The binder covers a largely greasy surface on its target, a type II toxin-antitoxin system toxin of the PemK/MazF family from Gloeobacterales. Two β-strands supply leucines and an alanine, and the target's C-terminal helix lays a row of further leucines alongside them. Polar features border this ground: an arginine on the helix, exposed backbone at the strand edge, and a serine at the chain's end. The binder is a 73-residue minibinder whose first and third helices do most of the work.

The effect of each sequence change is inferred from a structure prediction model's own rating of the interface, so structures and outcomes alike are computed, not measured.

Target sequence: MHSGAVLFIGFPVRQPTGREQQGDRPAIVVGIPETVALPRFPLLLVVPVTTDRNQTWALTASELYPRLPAGAGGLRVSSIALLDQLCAVDRTRVGNYIGSLTASQYQPIRECLLRLLS

Starting binder sequence: MSEDTLYSVLINIAESMIELARHTGGDSELVEEFEELLEALKVARNNPDARRRVDKSRRRLKSYLEAFLNQPS

The predicted pose of the binder on its target:
């Protein structure tokens, strides 16, 4: 397990927030608390991804929605990282490993996240 | 990006960092600071004191998140 890993995550059902998707979705691992502190529960910090269909909302808010080319991290199609949906998940929700982003693919996601807090 | 969108994103990140801090044996002072930041974010649009608290505490939120983002393989 490492930052930049792409995994399927079984996201929980939430009470009506509107546009959240449910079920197994690909996500990028951006944090592994076990390497920083001794955890009480095995958590991962993840960013969900979705298929890039040239959605206007992603194009107009690019600082929230960095794009990944087809093949990145084992994703078969061009994809969008959803930085606004960053969340902590229990490792028991982790499904199949899909692949890993290269350092050059991961670093922009890291920098976008930090920029949101700057 | 609009200010409303930014605050919504910061609320989500703060909630995730609170959950993370609580479940990784985080410092209770850190959790309290992030909870105060979360409450400030909810009213920052119309409250100058809350806005100043957001500006002050956001740096610590960034440093906490950055520790996880700099993971070795």
């Amino acid at each position: 397990m490492h930052s930049g890993a792409v995994l399927f995550i079984g996201f929980p059902v939430r009470q009506p927030t509107g546009r959240e998707q449910q079920g197994d979705r690909p996500a990028i691992v951006v944090g592994i608390p076990e390497t920083v502190a001794l955890p009480r529960f095995p958590l991962l910090l993840v960013v969900p991804v979705t298929t890039d269909r040239n959605q206007t909302w992603a194009l107009t808010a690019s600082e929230l929605y960095p794009r990944l080319p087809a093949g990145a991290g084992g994703l078969r199609v061009s994809s969008i990282a959803l930085l606004d949906q960053l969340c902590a998940v229990d490792r028991t929700r982790v499904g199949n490993y899909i692949g890993s982003l290269t350092a050059s693919q991961y670093q922009p996601i890291r920098e976008c996240l930090l920029r949101l807090l700057s | 990006m609009s200010e409303d969108t930014l605050y919504s994103v910061l609320i989500n990140i703060a909630e995730s960092m609170i959950e993370l801090a609580r479940h990784t044996g985080g410092d209770s002072e850190l959790v309290e600071e992030f909870e105060e930041l979360l409450e400030a974010l909810k009213v920052a649009r119309n409250n100058p004191d809350a806005r100043r608290r957001v500006d002050k505490s956001r740096r610590r939120l960034k440093s906490y998140l950055e520790a996880f983002l700099n993971q070795p393989s």

In the starting model, binder residues Val9, Ile13, Met17 and Leu20 line the first helix and meet target residues Leu64, Leu117, Leu45 and Leu43 respectively, among others. Binder Asn12 and Ser16 hydrogen-bond to the target's backbone at Asp84 and Leu86. On the third helix, binder Leu61, Leu65 and Leu69 face the target's C-terminal helix, and binder Glu66 forms a salt bridge with target Arg110. This design is the first reference; each mutant is compared with the best design so far.

### Leu65Tyr

On this prediction, Leu65Tyr would make binding far weaker. Binder Leu65, on the third helix, packs against target Leu117. The tyrosine keeps that contact and adds target Leu45 and Leu86, but binder Asn12 loses its hydrogen bond to the backbone of Leu86, and binder Lys62 loses Leu114 and Ser118. A likely reason is that the bulkier ring disturbs its neighbours. The reference stays.

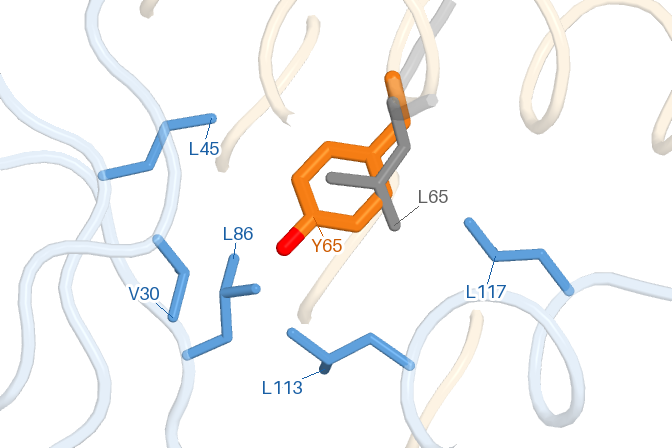
Leu65Tyr, with the old side chain in gray, the new one in orange and target residues, including Leu45, Leu86 and Leu117, in blue. Only one of the repeated predictions is pictured each time, with dashes for its possible hydrogen bonds; the description keeps to bonds found in a majority of the models.

### Leu61Tyr

Leu61Tyr seems to diminish predicted affinity, and by a large margin. Binder Leu61 sits one turn earlier on the third helix and also packs against target Leu117. The tyrosine finds no lasting partner on the target, and the whole modelled pose shifts. Binder Asn12 loses both of its backbone hydrogen bonds, and Met17 leaves target Leu45. Presumably the larger, partly polar side chain does not fit where the leucine did. The reference is unchanged.

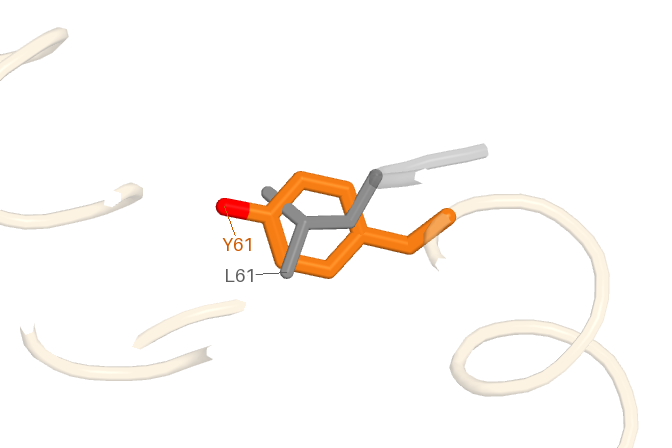
Leu61Tyr, with the old binder laid onto the new pose; no target residue lies close enough to be drawn.

### Gln71Trp

For the Gln71Trp mutant, the binder is likely looser than the reference. Binder Gln71 lies in the C-terminal loop, touching target Ser3 and Ile32 and hydrogen-bonding to Thr35. The tryptophan instead lies against target Thr102, Ala103 and Tyr106. It gains a broad aromatic surface but gives up the hydrogen bond, which may be part of the cost. The reference stays.

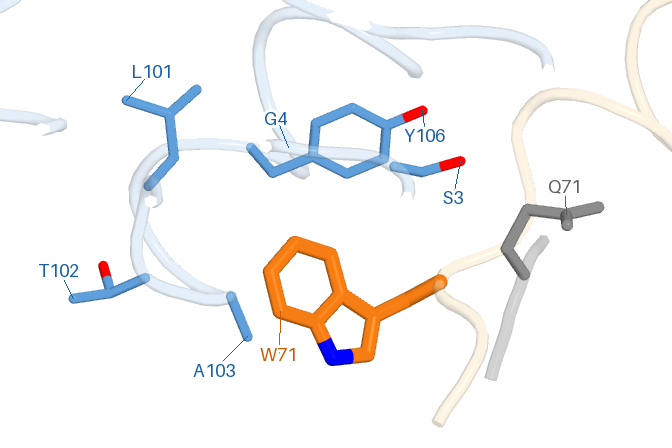
Gln71Trp, with the old binder laid onto the new pose, near target Thr102, Ala103 and Tyr106.

### Leu69Arg

In comparison to the reference, the binder carrying Leu69Arg shows a large predicted loss of affinity for the target. Binder Leu69, near the end of the third helix, packs against target Val30, Arg110, Leu113 and Leu114. Arginine leaves all four: its side chain rests on target Thr35, while its backbone hydrogen-bonds to Ser3 and Thr35. The salt bridge between binder Glu66 and target Arg110 also goes. A charged side chain is poorly suited to a pocket lined with leucine and valine, and it brings a second positive charge near Arg110. The reference stands.

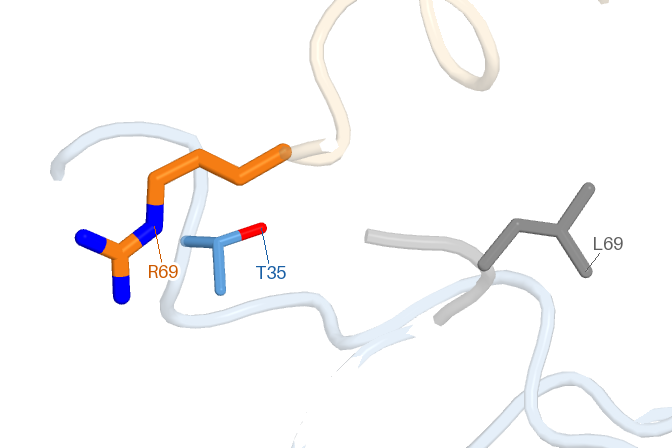
Leu69Arg, with the old binder laid onto the new pose, beside target Thr35.

### Ala67Tyr

Predicted binding strength for the Ala67Tyr mutant seems about level with that of the reference. Binder Ala67, on the third helix, only grazes target Val36. The tyrosine packs against Val36 and its side chain hydrogen-bonds to that residue's backbone, while binder Thr24 picks up target Ala37. These extra contacts bring no clear predicted benefit, and the model does not show why. The mutation is not carried forward.

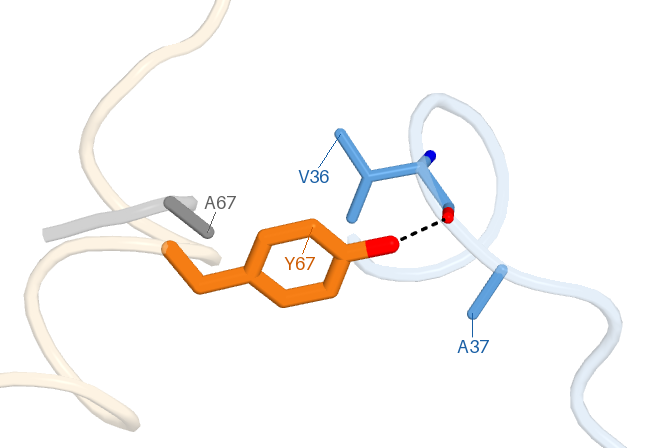
Ala67Tyr, beside target Val36 and Ala37.

### Asn70Gln

Once Asn70Gln is made, the predicted interaction with the target is preserved much as in the reference. Binder Asn70, in the loop after the third helix, hydrogen-bonds to target Arg110. Glutamine's longer side chain reaches target Thr35 instead, and the residue packs against Ser3 and Gly31. Its backbone now bonds to Val30, Tyr106 and Arg110. Elsewhere, binder Pro72 gains contacts and Leu20 loses target Leu43. Both residues are polar amides, which may be why the exchange is tolerated. The reference stays.

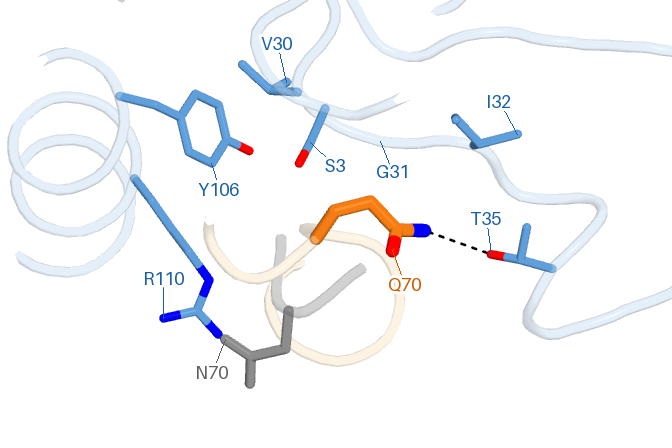
Asn70Gln, among target residues including Val30, Thr35, Tyr106 and Arg110.

### Ile13Val

On this prediction, Ile13Val would make binding weaker. Binder Ile13, on the first helix, packs against target Leu117, and so does the valine. The losses lie around it: binder Val9 leaves target Leu64, Leu61 leaves Leu117, and the salt bridge between Glu66 and Arg110 disappears. Valine is one carbon smaller, so it probably fills this greasy contact less well. The reference is unchanged.

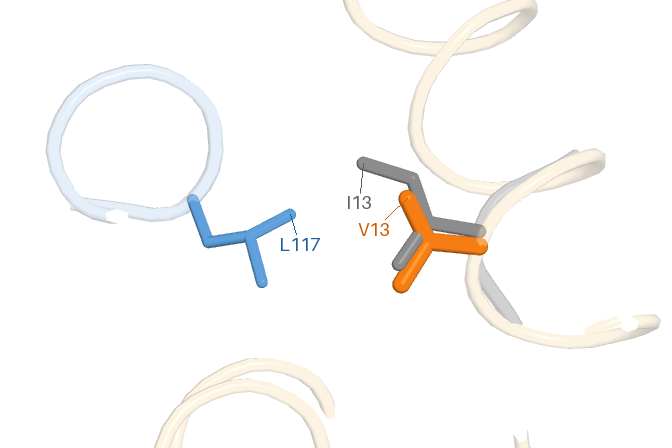
Ile13Val, against target Leu117.

### Met1Ile

Met1Ile seems to diminish predicted affinity. Binder Met1, at the start of the chain, packs against target Glu63 and Leu64. Isoleucine holds Leu64, adds Ala61, and meets Glu63 through a hydrogen bond from its own backbone. The contacts are about as numerous as before and do not explain the decline. The reference stays.

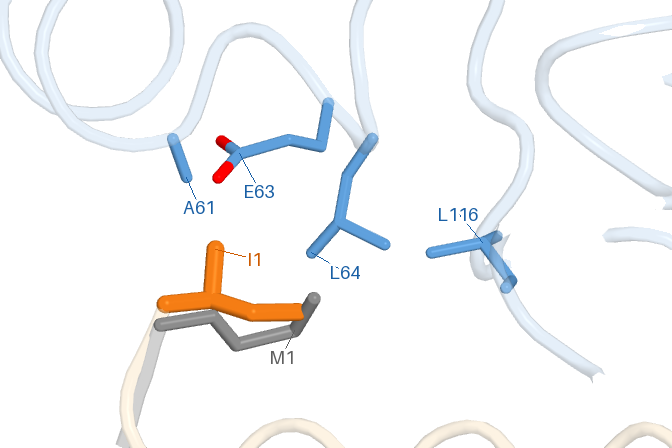
Met1Ile, near target Ala61, Glu63 and Leu64.

### Lys62Met

For the Lys62Met mutant, the binder is likely looser than the reference. Binder Lys62, on the third helix, lies along target Leu114 and Leu117 and hydrogen-bonds to Ser118. Methionine keeps only Leu117. The salt bridge between binder Glu66 and target Arg110 is lost as well, as is Leu61's contact with Leu117. Methionine is of similar length but has no charge and cannot replace the bond to Ser118, a plausible part of the cost. The reference stands.

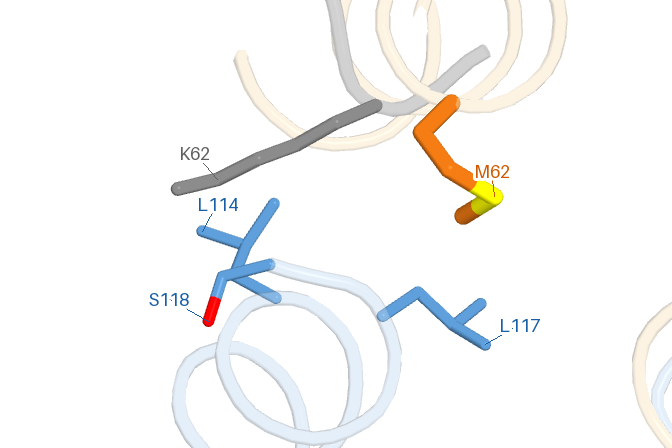
Lys62Met, near target Leu114, Leu117 and Ser118.

### Leu69Phe

In comparison to the reference, the binder carrying Leu69Phe shows a large predicted loss of affinity for the target. Unlike the arginine tried here, phenylalanine still packs against target Val30, Leu113 and Leu114, though not Arg110. On the first helix, binder Ser16 loses its hydrogen bond to the backbone of Leu86, and Ile13 trades target Leu117 for Leu86. Greasiness alone does not seem to be enough; the ring is probably too large for the leucine's place. The reference stays.

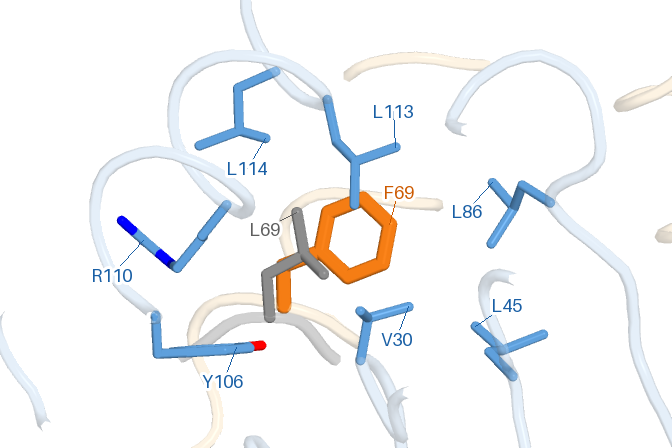
Leu69Phe, among target residues including Val30, Arg110, Leu113 and Leu114.

### Asn12Lys

Predicted binding strength for the Asn12Lys mutant seems lower than for the reference. The side chain of binder Asn12, on the first helix, hydrogen-bonds to the target's backbone at both Asp84 and Leu86. Lysine makes neither bond and only skims Asp84. The loss of these two bonds is the likely reason, and the possible attraction between lysine and the acidic Asp84 does not make up for it. The reference is unchanged.

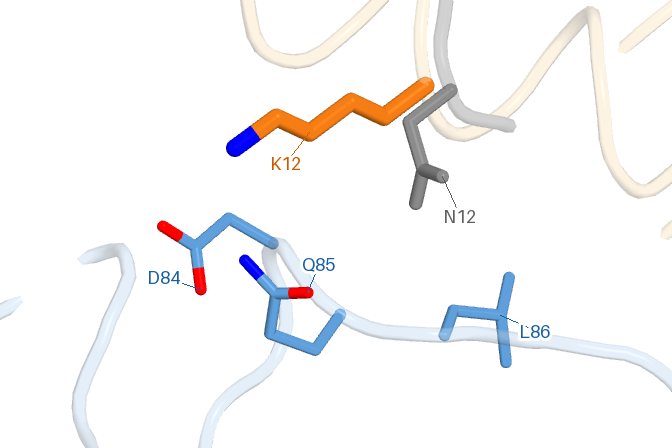
Asn12Lys, beside target Asp84, Gln85 and Leu86.

### Lys62Val

Once Lys62Val is made, the predicted interaction with the target is severely undermined. Valine, like methionine here, touches target Leu117 but loses Leu114 and the hydrogen bond to Ser118. Binder Glu66 again loses its salt bridge with Arg110. Valine is both uncharged and short, which may explain why it fares worse than methionine. The reference stays.

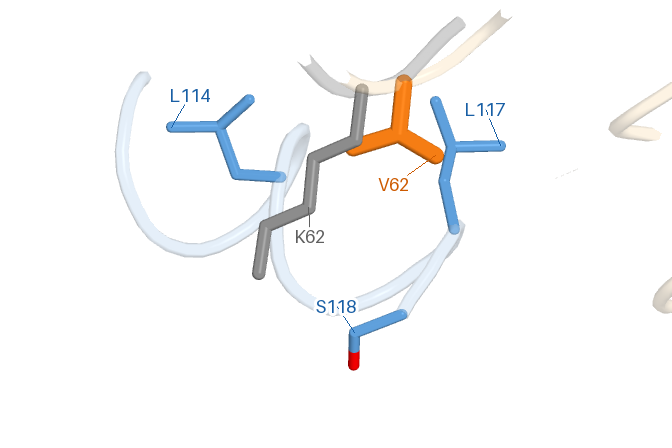
Lys62Val, near target Leu114, Leu117 and Ser118.

### His23Glu

On this prediction, His23Glu would make binding far weaker. Binder His23, at the end of the first helix, packs against target Phe41 and Leu43, and its backbone hydrogen-bonds with that of Arg40. The glutamate drops all of this for a salt bridge with target Arg93, and the modelled pose shifts. Binder Met1 and Val9 lose contacts too. A negative charge is a poor match for Phe41 and Leu43, and the new salt bridge does not appear to compensate. The reference stands.

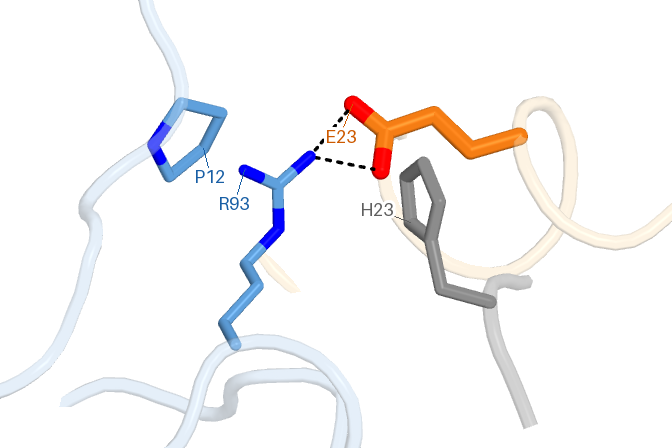
His23Glu, with the old binder laid onto the new pose, near target Pro12 and Arg93.

### Leu10Val

Leu10Val seems to enhance predicted affinity. Binder Leu10, on the first helix, only brushes target Leu116 and Leu117, whereas the smaller valine packs against Leu117. Binder Arg58 also gains a hydrogen bond to the backbone of Leu117. Against this, His23 loses its backbone bond with Arg40, Thr24 leaves Pro39, and Phe68 leaves Val36. The firmer contact with Leu117 may contribute, but the mixed changes do not fully explain the gain. This mutant becomes the new reference.

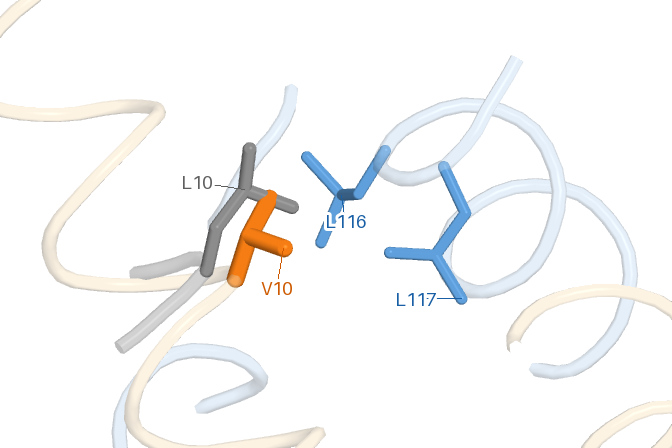
Leu10Val, beside target Leu116 and Leu117.

### Ser16Thr

For the Ser16Thr mutant, the binder is likely tighter than the reference, which now carries Val10. Binder Ser16, midway along the first helix, hydrogen-bonds to the backbone of target Leu86 and packs against Cys87. Threonine keeps both contacts and adds Ala88. Nearby, binder Ile13 gains Leu86 and Leu65 gains Leu114, while Thr24 loses Pro33. Threonine retains the hydroxyl and adds a methyl group, which suits a site that is part polar and part greasy. This mutant becomes the reference.

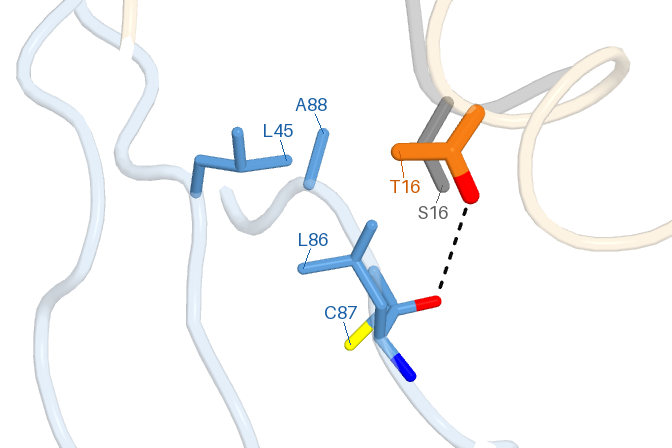
Ser16Thr, among target Leu45, Leu86, Cys87 and Ala88.

### Asn12Tyr

In comparison to the reference, the binder carrying Asn12Tyr shows a large predicted loss of affinity for the target. Tyrosine packs against target Asp84, Gln85 and Leu86, but both hydrogen bonds made by the asparagine to the backbone are gone. Binder Leu20 also loses Leu45 and Ala88. As with lysine, the missing bonds are the likeliest cause, and the added aromatic surface does not offset them. The reference stays.

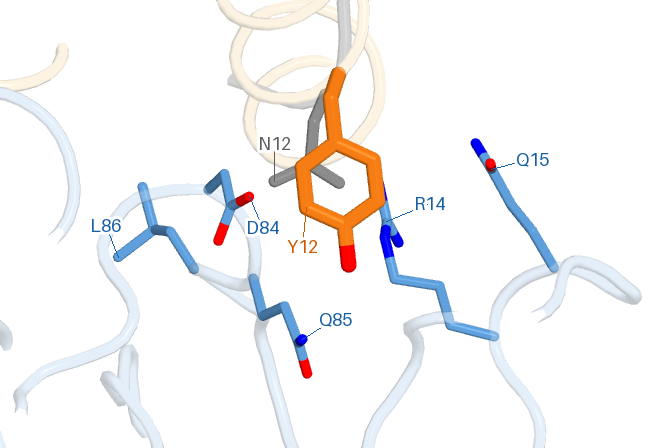
Asn12Tyr, among target residues including Asp84, Gln85 and Leu86.

### Lys62Arg

Predicted binding strength for the Lys62Arg mutant seems about level with that of the reference. Arginine still packs against target Leu114 and Leu117. Its side chain exchanges the hydrogen bond to Ser118 for one to the backbone of Leu114, and binder Arg58 loses its bond to the backbone of Leu117. Unlike methionine and valine, arginine keeps the positive charge and a hydrogen bond, which probably explains why it is tolerated. The mutation is not carried forward.

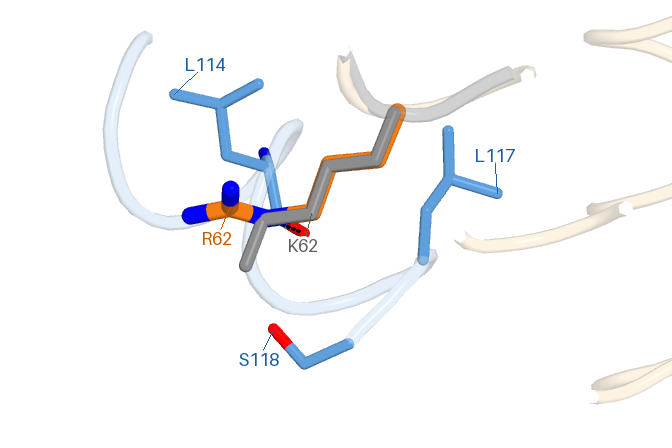
Lys62Arg, near target Leu114, Leu117 and Ser118.

### Glu19Lys

Once Glu19Lys is made, the predicted interaction with the target is preserved much as in the reference. Binder Glu19, on the first helix, hardly meets target Ala88. Lysine's side chain hydrogen-bonds to the backbone of Ala88, but the neighbouring Leu20 loses its own contact with that residue. This exchange may account for the level result. The reference stands.

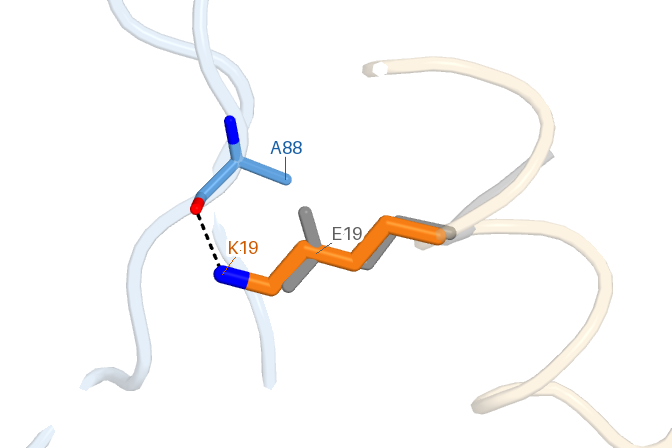
Glu19Lys, beside target Ala88.

### The final design

The best design carries Leu10Val and Ser16Thr, and its predicted binding is far stronger than that of the starting design. The model is confident in this interface, though whether the protein really binds is unknown.

Final binder sequence: MSEDTLYSVVINIAETMIELARHTGGDSELVEEFEELLEALKVARNNPDARRRVDKSRRRLKSYLEAFLNQPS

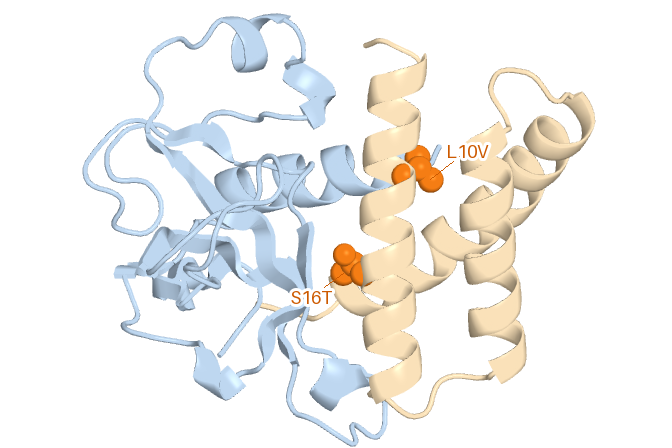
The whole final complex, with the target in pale blue, the binder in pale orange and the side chains at the mutated positions, 10 and 16, as orange spheres.

### What this target asks of a binder

The predictions favor a binder whose greasy side chains match the target's leucines in size as well as character. On the third helix, leucine is preferred at positions 61 and 65 over tyrosine, and at 69 over both phenylalanine and arginine. On the first helix, isoleucine is preferred to valine at position 13, yet valine to leucine at position 10, so the best size depends on the site.

The strand edge calls for small polar side chains that reach its backbone. Asparagine at position 12 bonds to Asp84 and Leu86, and neither lysine nor tyrosine replaces it. Threonine at position 16 keeps the bond to Leu86 while covering Ala88. Position 62, beside the end of the target's chain, favors a long, positively charged residue: lysine and arginine are predicted to serve about equally, methionine and valine less well.

At position 23, histidine is preferred to glutamate, and at 71, glutamine to tryptophan. Methionine is preferred to isoleucine at position 1, for reasons the contacts leave open. Positions 19, 67 and 70 tolerate the changes tried without clear gain. The predictions thus advise against oversized rings in the leucine contacts, charge in greasy pockets, and new contacts bought at the expense of established hydrogen bonds.